Client: The site I want to cover mixes acidic side chains with a few basic ones, exposed hydrophobic groups and loop backbone. How does an antibody bury the greasy parts while giving the polar ones partners to replace their water? The target is a SUKH superfamily protein from Cytophagales.

Target sequence: MDKTWLEPWGVVSESQKAAIKNQLQAEITLYHPLFEEQLEPIGRSFASDDVLFLREGGKLAVVHLTWSGPGDDEYPLTEFFSTWSEFASKKMALDNLSY

Starting antibody Fv: VH: EVKLVESGGGLVQPGGSLRLACATSGFTFSDKSMSWVRQPPGKALEWLGFILGEDKGGTTEYSASVKGRFTISRDNSQSSLYLQMNTLRAEDSATYYCAREVPSYDKAIYYWGQGTLVTVSA VL: DIVMTQSPSSLAVSAGEKVTMNCKSSQSLLRSTYGINSLAWYQQKPGQSPKLLIYWASTRASGVPDRFTGSGSGTDFALTISSVQAEDLAVYYCKQYKNLWTFGGGTKLEIK

Predicted complex (target, then binder):
Amino acid sequence: MDKTWLEPWGVVSESQKAAIKNQLQAEITLYHPLFEEQLEPIGRSFASDDVLFLREGGKLAVVHLTWSGPGDDEYPLTEFFSTWSEFASKKMALDNLSY
Amino acid sequence: EVKLVESGGGLVQPGGSLRLACATSGFTFSDKSMSWVRQPPGKALEWLGFILGEDKGGTTEYSASVKGRFTISRDNSQSSLYLQMNTLRAEDSATYYCAREVPSYDKAIYYWGQGTLVTVSA
Amino acid sequence: DIVMTQSPSSLAVSAGEKVTMNCKSSQSLLRSTYGINSLAWYQQKPGQSPKLLIYWASTRASGVPDRFTGSGSGTDFALTISSVQAEDLAVYYCKQYKNLWTFGGGTKLEIK
Repeated sequence: MDKTWLEPWGVVSESQKAAIKNQLQAEITLYHPLFEEQLEPIGRSFASDDVLFLREGGKLAVVHLTWSGPGDDEYPLTEFFSTWSEFASKKMALDNLSY
Repeated sequence: EVKLVESGGGLVQPGGSLRLACATSGFTFSDKSMSWVRQPPGKALEWLGFILGEDKGGTTEYSASVKGRFTISRDNSQSSLYLQMNTLRAEDSATYYCAREVPSYDKAIYYWGQGTLVTVSA
Repeated sequence: DIVMTQSPSSLAVSAGEKVTMNCKSSQSLLRSTYGINSLAWYQQKPGQSPKLLIYWASTRASGVPDRFTGSGSGTDFALTISSVQAEDLAVYYCKQYKNLWTFGGGTKLEIK
């Protein structure tokens, strides 16, 4: 990725992508706002279970994976961002300040 | 272009059975959820049930009105959705639609077929 | 099961008039974590399949004219057409999708 990362955020390694995608699909149910979206993991926090996913159209979502079974209409907790700049300023920078 | 085409409707006697099909094209069918909806002539729409994609084990759910009598299935190799209707009654007379609807956070996917008519009459 | 009740069952107005029709659910449709309501509005013109107008209670589907506005939260929802056009002759359905799916009974709109 050509993006600038601030700790604890960094790029998702290729070796981790399949496990993350499989776990996301295990947790997303038909009632969840991400149901049947095409999602690519591009970043993760090394201080939590938060994963940054690329959505259609350059939109983003941070998903707090539970690493357990199926969720519901609330879980896995998800934060939505329209652009990289919004994620960087509203999530990554704040996480960095408290790291 | 996404297309959904229902078929298999017709006249059937009470207590009989009928199998409806929905041929799909224009999208990758195997991992997509699908629904059946019916509408009796001049009456409201009624959702009947859904089936999830193979990535969710092909799980089905049904409305109380048809549970135990109707079965939704899919054949991913033919990109087709089915509704098996057993123990048919006069009140099952309706136009039957297949539908694909997915409301994500900030967009919606929705497609409906044109419907196939089922008439249950002695 | 979540029961959906629409009112009125029918109404007739002149072109250019404002109309509001209502949809009430037996349970809250609010997903408070995300601030969205699992409620959609459909338009069904005579002889046609239903067409999605509004999802998440207030978001217009692609290509839906600005005169269609969805509002409400929790259990009480409304569809407003700010200036009715002749082509708006249809039955309008609400549908909940919080737990399975349930349609309301419909509101028939006629243009005088």

Consultant: We can compare each variant with the working design, meaning the best so far. All structures and all shifts in binding here are computed, with no experimental confirmation. Binder residues carry HC or LC for heavy or light chain, and unprefixed residues are the target's. Numbering is sequential along each chain.

Client: What does HC K32→R do in CDR-H1?

Consultant: It scores level with the starting design, which stays. Lysine only grazes target E36, and arginine only grazes E36 and Q38, so the position seems too peripheral for this swap to matter.

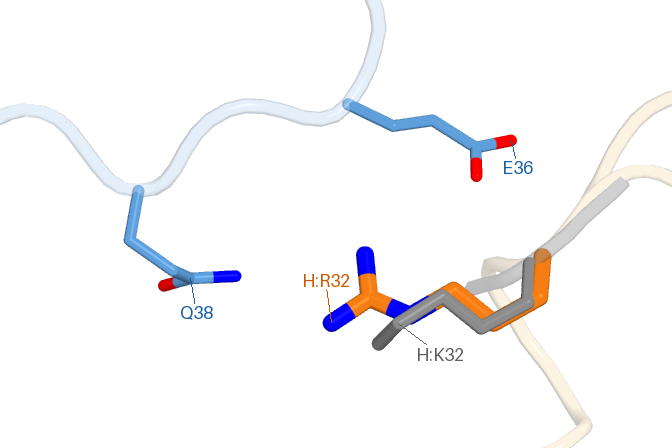
HC K32→R, with the old side chain gray, the new one orange, and target E36 and Q38 blue. Dashes in these pictures mark polar contacts in a single prediction; the text follows the consensus of the predictions, so the two can differ.

Client: And HC S33→G + LC W101→F?

Consultant: That pair is computed to be unfavorable and is dropped. In CDR-H1, glycine keeps the backbone hydrogen bond to E36 but loses serine's side-chain bond to it and the contact with F35. In CDR-L3, phenylalanine rests against L30 as tryptophan does. Losing serine is a plausible cause, though neither edit is isolated.

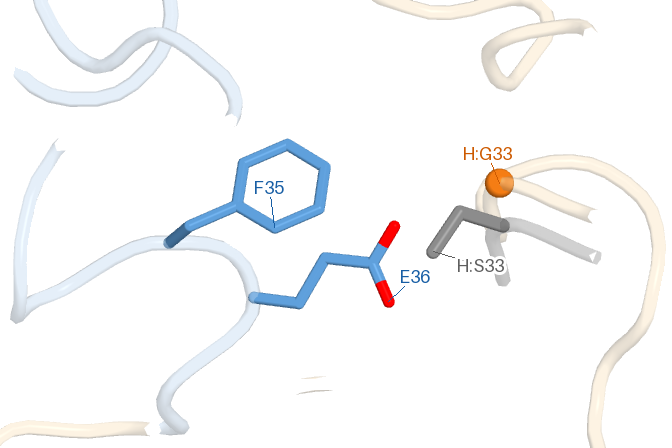
HC S33→G beside target F35 and E36.

Client: How about LC R31→K + LC Y34→R in CDR-L1?

Consultant: This scores far below the working design. Lysine preserves the contacts with Y31 and D73. The tyrosine, however, lies against P33, E74, T78 and F80 and hydrogen-bonds to the backbone of E74, P76 and T78. Its replacement retains only the P33 contact and E74 bond, and HC Y105 also leaves P33. That points toward the tyrosine edit without proving it.

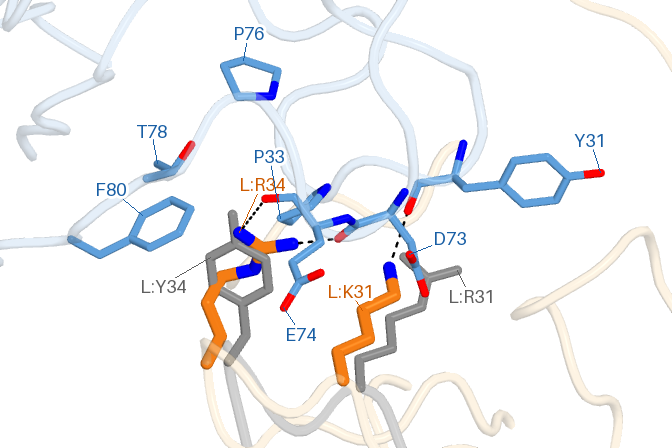
LC R31→K + LC Y34→R among target Y31, P33, D73, E74, T78 and F80.

Client: What happens with HC S104→N in CDR-H3?

Consultant: It is computed to be neutral, so serine stays. Both side chains sit against E37, but asparagine hydrogen-bonds to the F35 backbone where serine bonds to E37. It looks like an even trade.

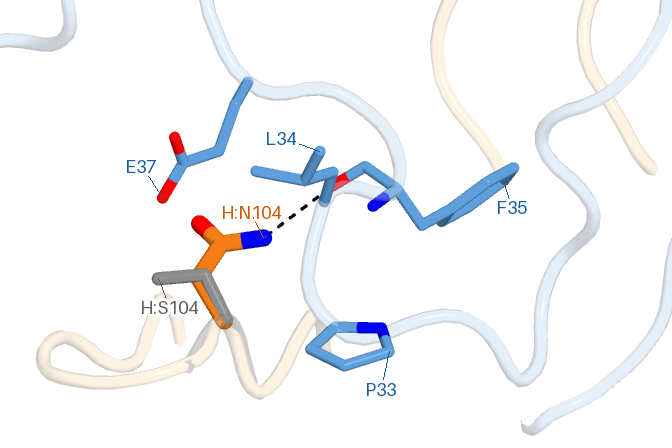
HC S104→N near target P33, L34, F35 and E37.

Client: And LC T33→H in CDR-L1?

Consultant: This variant scores above the working design and replaces it. Threonine simply leans on E74. With histidine, the binder backbone hydrogen-bonds to E74, while the ring meets L77 and bonds to the T78 backbone. Other links appear too: the LC S32 backbone bonds to E74, LC Y34 bonds to target H32, and LC K98 forms a salt bridge with D73. The gain may come from how the whole loop settles.

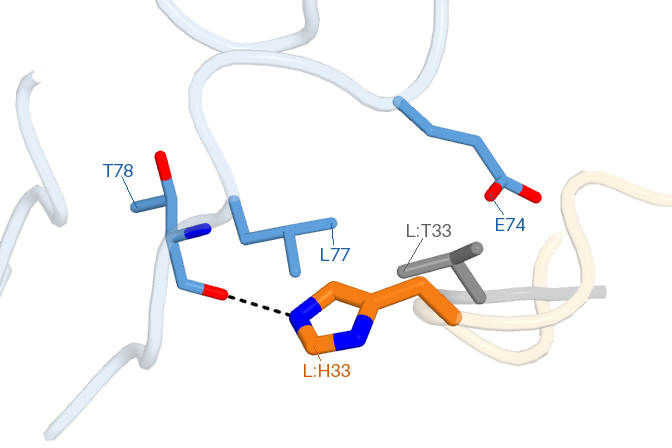
LC T33→H with target E74, L77 and T78.

Client: What of HC S33→N + HC L52→S?

Consultant: It scores below the working design and is set aside. Asparagine keeps the F35 contact and backbone bond to E36, but lacks serine's side-chain bond. In CDR-H2, shrinking leucine removes hydrophobic contact with L30. A new bond from LC R31 to the D73 backbone apparently fails to compensate, and either edit could be responsible.

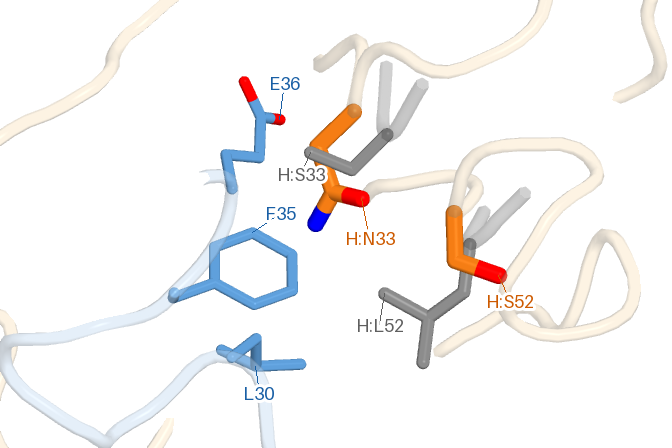
HC S33→N + HC L52→S beside target L30, F35 and E36.

Client: How does HC K56→R + HC P103→F fare?

Consultant: The pair is computed to be favorable, and both edits carry forward. In CDR-H2, lysine bonds to the backbone of Q25 and I28. Arginine keeps the I28 bond and lies against F35, as suits its flat guanidinium group, while HC D55 gains a bond to Q25. Neither residue at HC 103 makes lasting target contact, but removing proline could alter CDR-H3's shape, so the credit cannot be assigned.

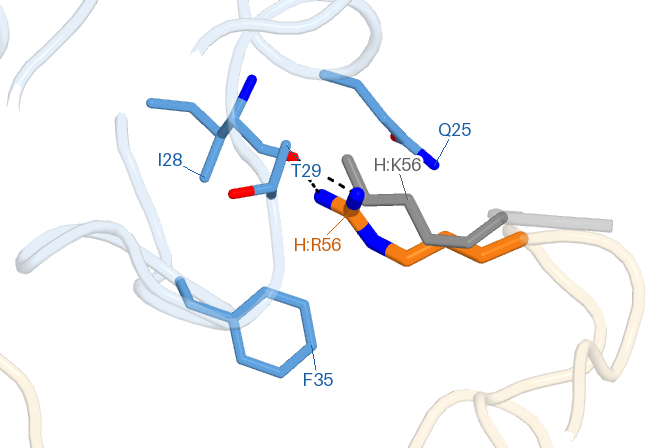
HC K56→R with target Q25, I28, T29 and F35.

Client: What about HC Y105→R in CDR-H3?

Consultant: That edit is computed to be unfavorable, so tyrosine remains. Arginine preserves the backbone-to-backbone bond with P33 and the F80 contact, but no longer nestles against P33. An aromatic face probably suits that proline ring better than a flexible, charged chain.

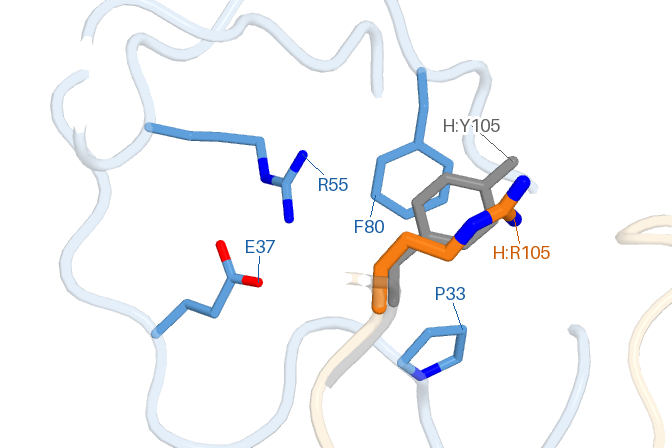
HC Y105→R near target P33, E37, R55 and F80.

Client: And LC S32→K in CDR-L1?

Consultant: It scores about the same and is not adopted. Either residue bonds to E74 through its backbone, and lysine finds no salt bridge despite the acid nearby.

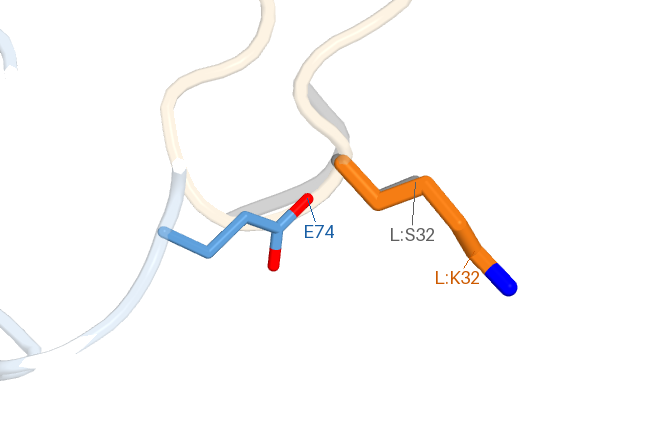
LC S32→K beside target E74.

Client: What does LC H33→S + LC T59→N give?

Consultant: The computed effect is neutral, leaving the working design unchanged. Serine gives up histidine's contacts with L77 and T78, but keeps the backbone bond to E74 and adds a side-chain bond to it. LC 59, in CDR-L2, has no stable target contact either way. Histidine's ring thus seems replaceable, although the accompanying edit clouds that reading.

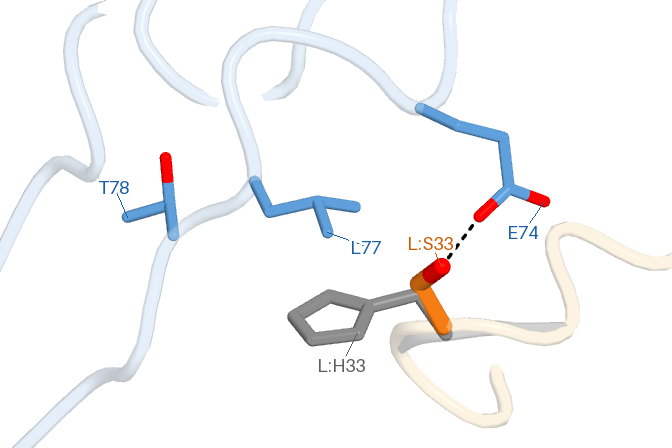
LC H33→S with target E74, L77 and T78.

Client: And LC H33→R?

Consultant: Arginine scores below histidine, which stays. It touches E74 and L77 but loses the hydrogen bonds to E74 and T78. The bonds from LC S32 to E74 and LC Y34 to target H32 also go, though LC W101 gains contact with L30. Histidine and serine both allow this position's backbone bond to E74, whereas threonine and arginine do not, which may explain the pattern.

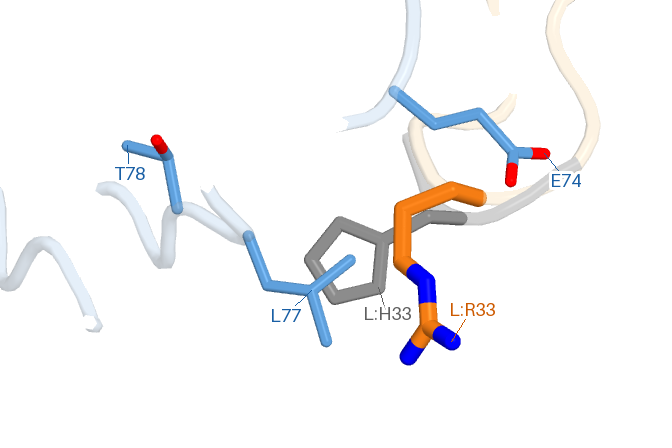
LC H33→R with target E74, L77 and T78.

Client: How about LC R31→L, in the same loop?

Consultant: This edit is computed to be favorable and joins the working design. Leucine gives up arginine's bond to the Y31 backbone, keeps contact with D73 and adds P33. LC S32 gains a side-chain bond to E74, and LC W101 meets L30. Covering proline with a compact hydrophobic group seems worth more than a positive charge that makes no salt bridge.

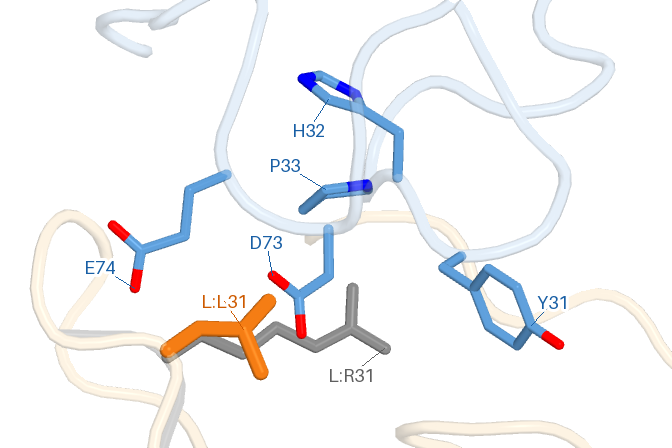
LC R31→L among target Y31, H32, P33, D73 and E74.

Client: What comes of HC D55→L in CDR-H2?

Consultant: It scores on a par with the working design, so aspartate stays. The hydrogen bond to Q25 becomes a glancing touch, while LC W56 picks up contact with P33. The bond may be worth little, or the changes may cancel.

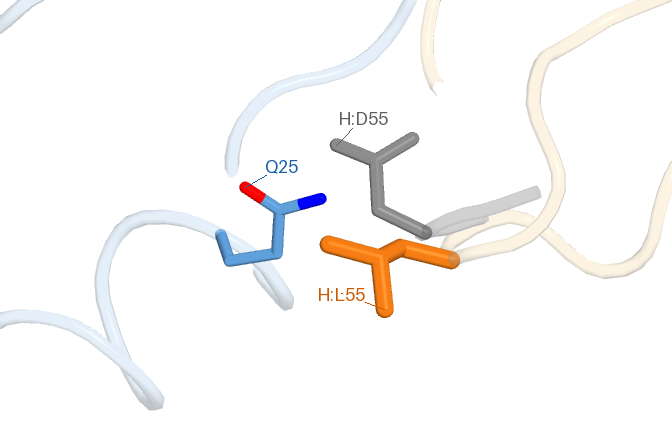
HC D55→L beside target Q25.

Client: And LC S32→N?

Consultant: That is computed to be neutral and is not kept. Asparagine retains the backbone bond to E74 but loses serine's side-chain bond. As with lysine, the side chain here appears to matter little.

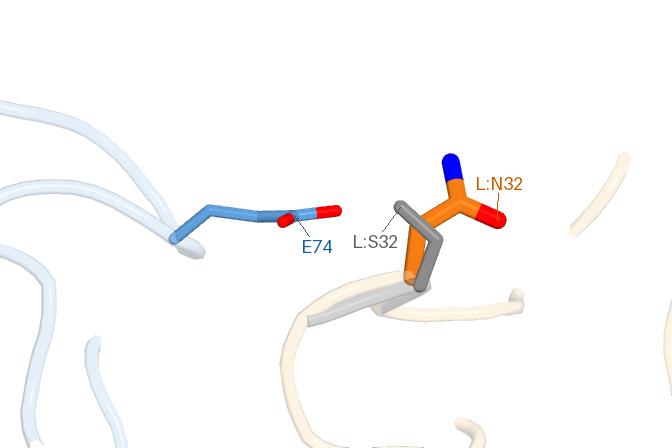
LC S32→N beside target E74.

Client: What about HC D55→G?

Consultant: Glycine scores level with aspartate, which remains. It bonds to Q25 through its backbone instead, and LC W101 slips off L30. Since leucine is also tolerated, the carboxylate looks dispensable.

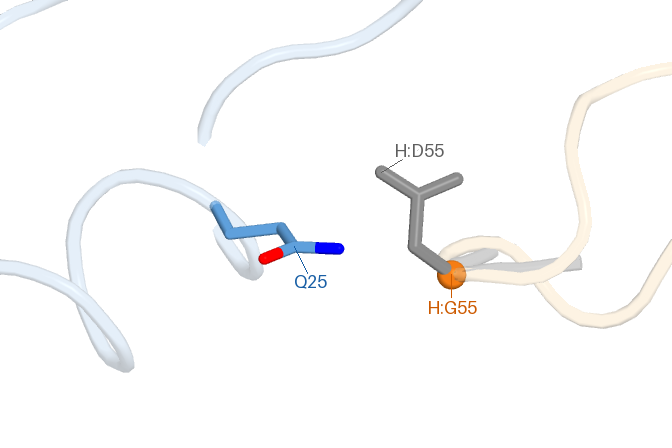
HC D55→G beside target Q25.

Client: How does HC D106→E do in CDR-H3?

Consultant: There is no clear computed change, and aspartate stays. Glutamate keeps the salt bridges with R55 and K59, rests against K59 and avoids aspartate's close approach to the like-charged E37. Elsewhere LC W56 gains P33 and LC W101 loses L30. Either acid seems able to serve this basic patch.

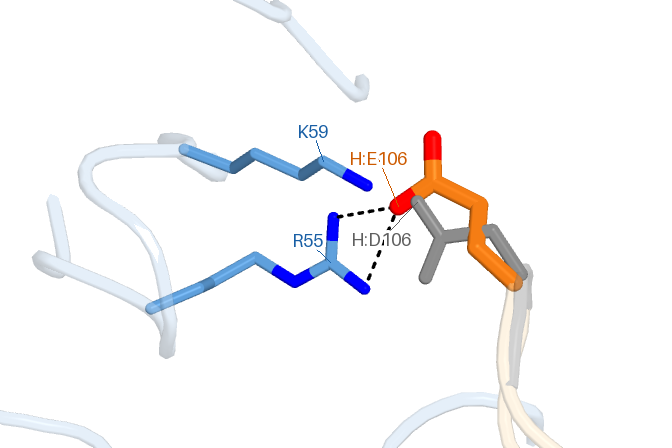
HC D106→E with target R55 and K59.

Client: And LC Y34→R on its own?

Consultant: It scores far below the working design and is discarded. Of tyrosine's contacts, only F80 survives, and all its hydrogen bonds vanish. HC Y105 and LC L31 leave P33, and LC H33 loses its T78 bond, although LC L31 and LC H33 gain contacts with E74. With the edit isolated, the inference is firmer that tyrosine both fills this spot and supports its neighbors.

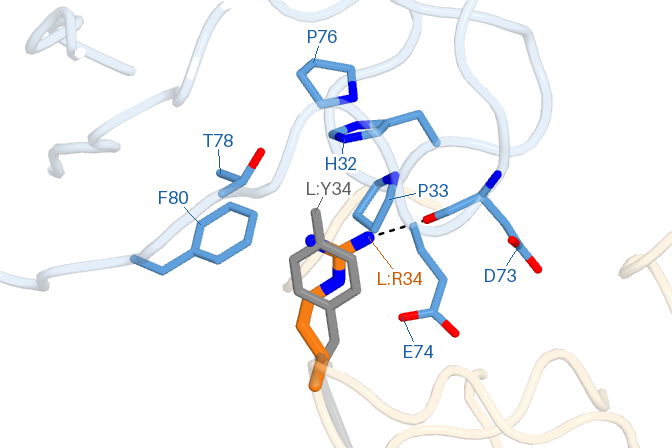
LC Y34→R among target H32, P33, E74, P76, T78 and F80.

Client: What does HC D106→P do?

Consultant: It is computed to be strongly unfavorable and is not kept. Proline merely brushes R55, and the salt bridges with R55 and K59 disappear. New contacts from HC L52 to F35, HC E61 to Y31 and the HC Y105 backbone to R55 do not make up for it. Since glutamate is tolerated, lost charge is a likely cause, though proline may also distort the loop.

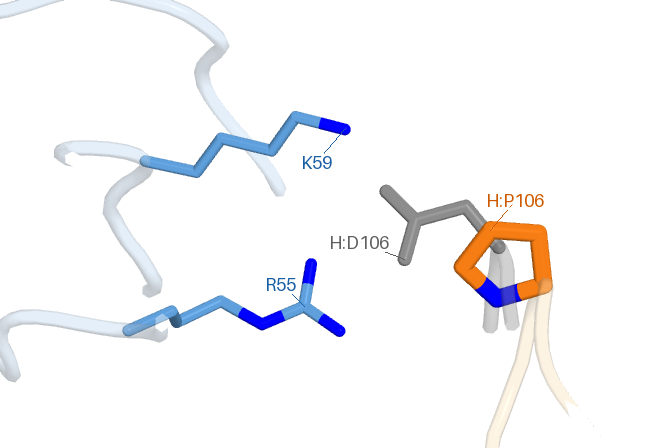
HC D106→P with target R55 and K59.

Client: Which design comes out best overall?

Consultant: The one carrying HC K56→R + HC P103→F + LC R31→L + LC T33→H. It scores far above the start, and its interface is predicted with confidence.

Final sequence: VH: EVKLVESGGGLVQPGGSLRLACATSGFTFSDKSMSWVRQPPGKALEWLGFILGEDRGGTTEYSASVKGRFTISRDNSQSSLYLQMNTLRAEDSATYYCAREVFSYDKAIYYWGQGTLVTVSA VL: DIVMTQSPSSLAVSAGEKVTMNCKSSQSLLLSHYGINSLAWYQQKPGQSPKLLIYWASTRASGVPDRFTGSGSGTDFALTISSVQAEDLAVYYCKQYKNLWTFGGGTKLEIK

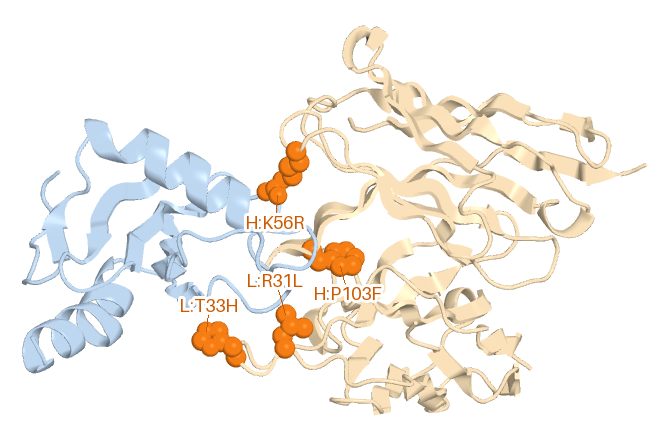
The whole final complex, with the target pale blue, the binder pale orange and side chains that differ from the start as orange spheres.

Client: So what does this target want from a binder?

Consultant: The predictions favor aromatic and hydrophobic cover around target P33 and F80: tyrosine at LC 34, which also bonds to exposed backbone, tyrosine at HC 105 and leucine at LC 31. They favor an acid at HC 106, facing R55 and K59, and a residue at LC 33 that lets the backbone reach E74, such as histidine or possibly serine.

Support for serine at HC 33, leucine at HC 52, arginine at HC 56 and phenylalanine at HC 103 comes only from paired edits. HC R100, HC K107 and LC K98 form modelled salt bridges with E36, E56 and D73, but no variant probes them. HC 32, HC 55, HC 104 and LC 32 tolerate the substitutions tried.

The predictions argue against proline at HC 106 and against arginine at LC 33, LC 34 or HC 105. Although the site is rich in acids, positive charge appears to be a poor substitute for a close-fitting ring or a well-placed hydrogen bond.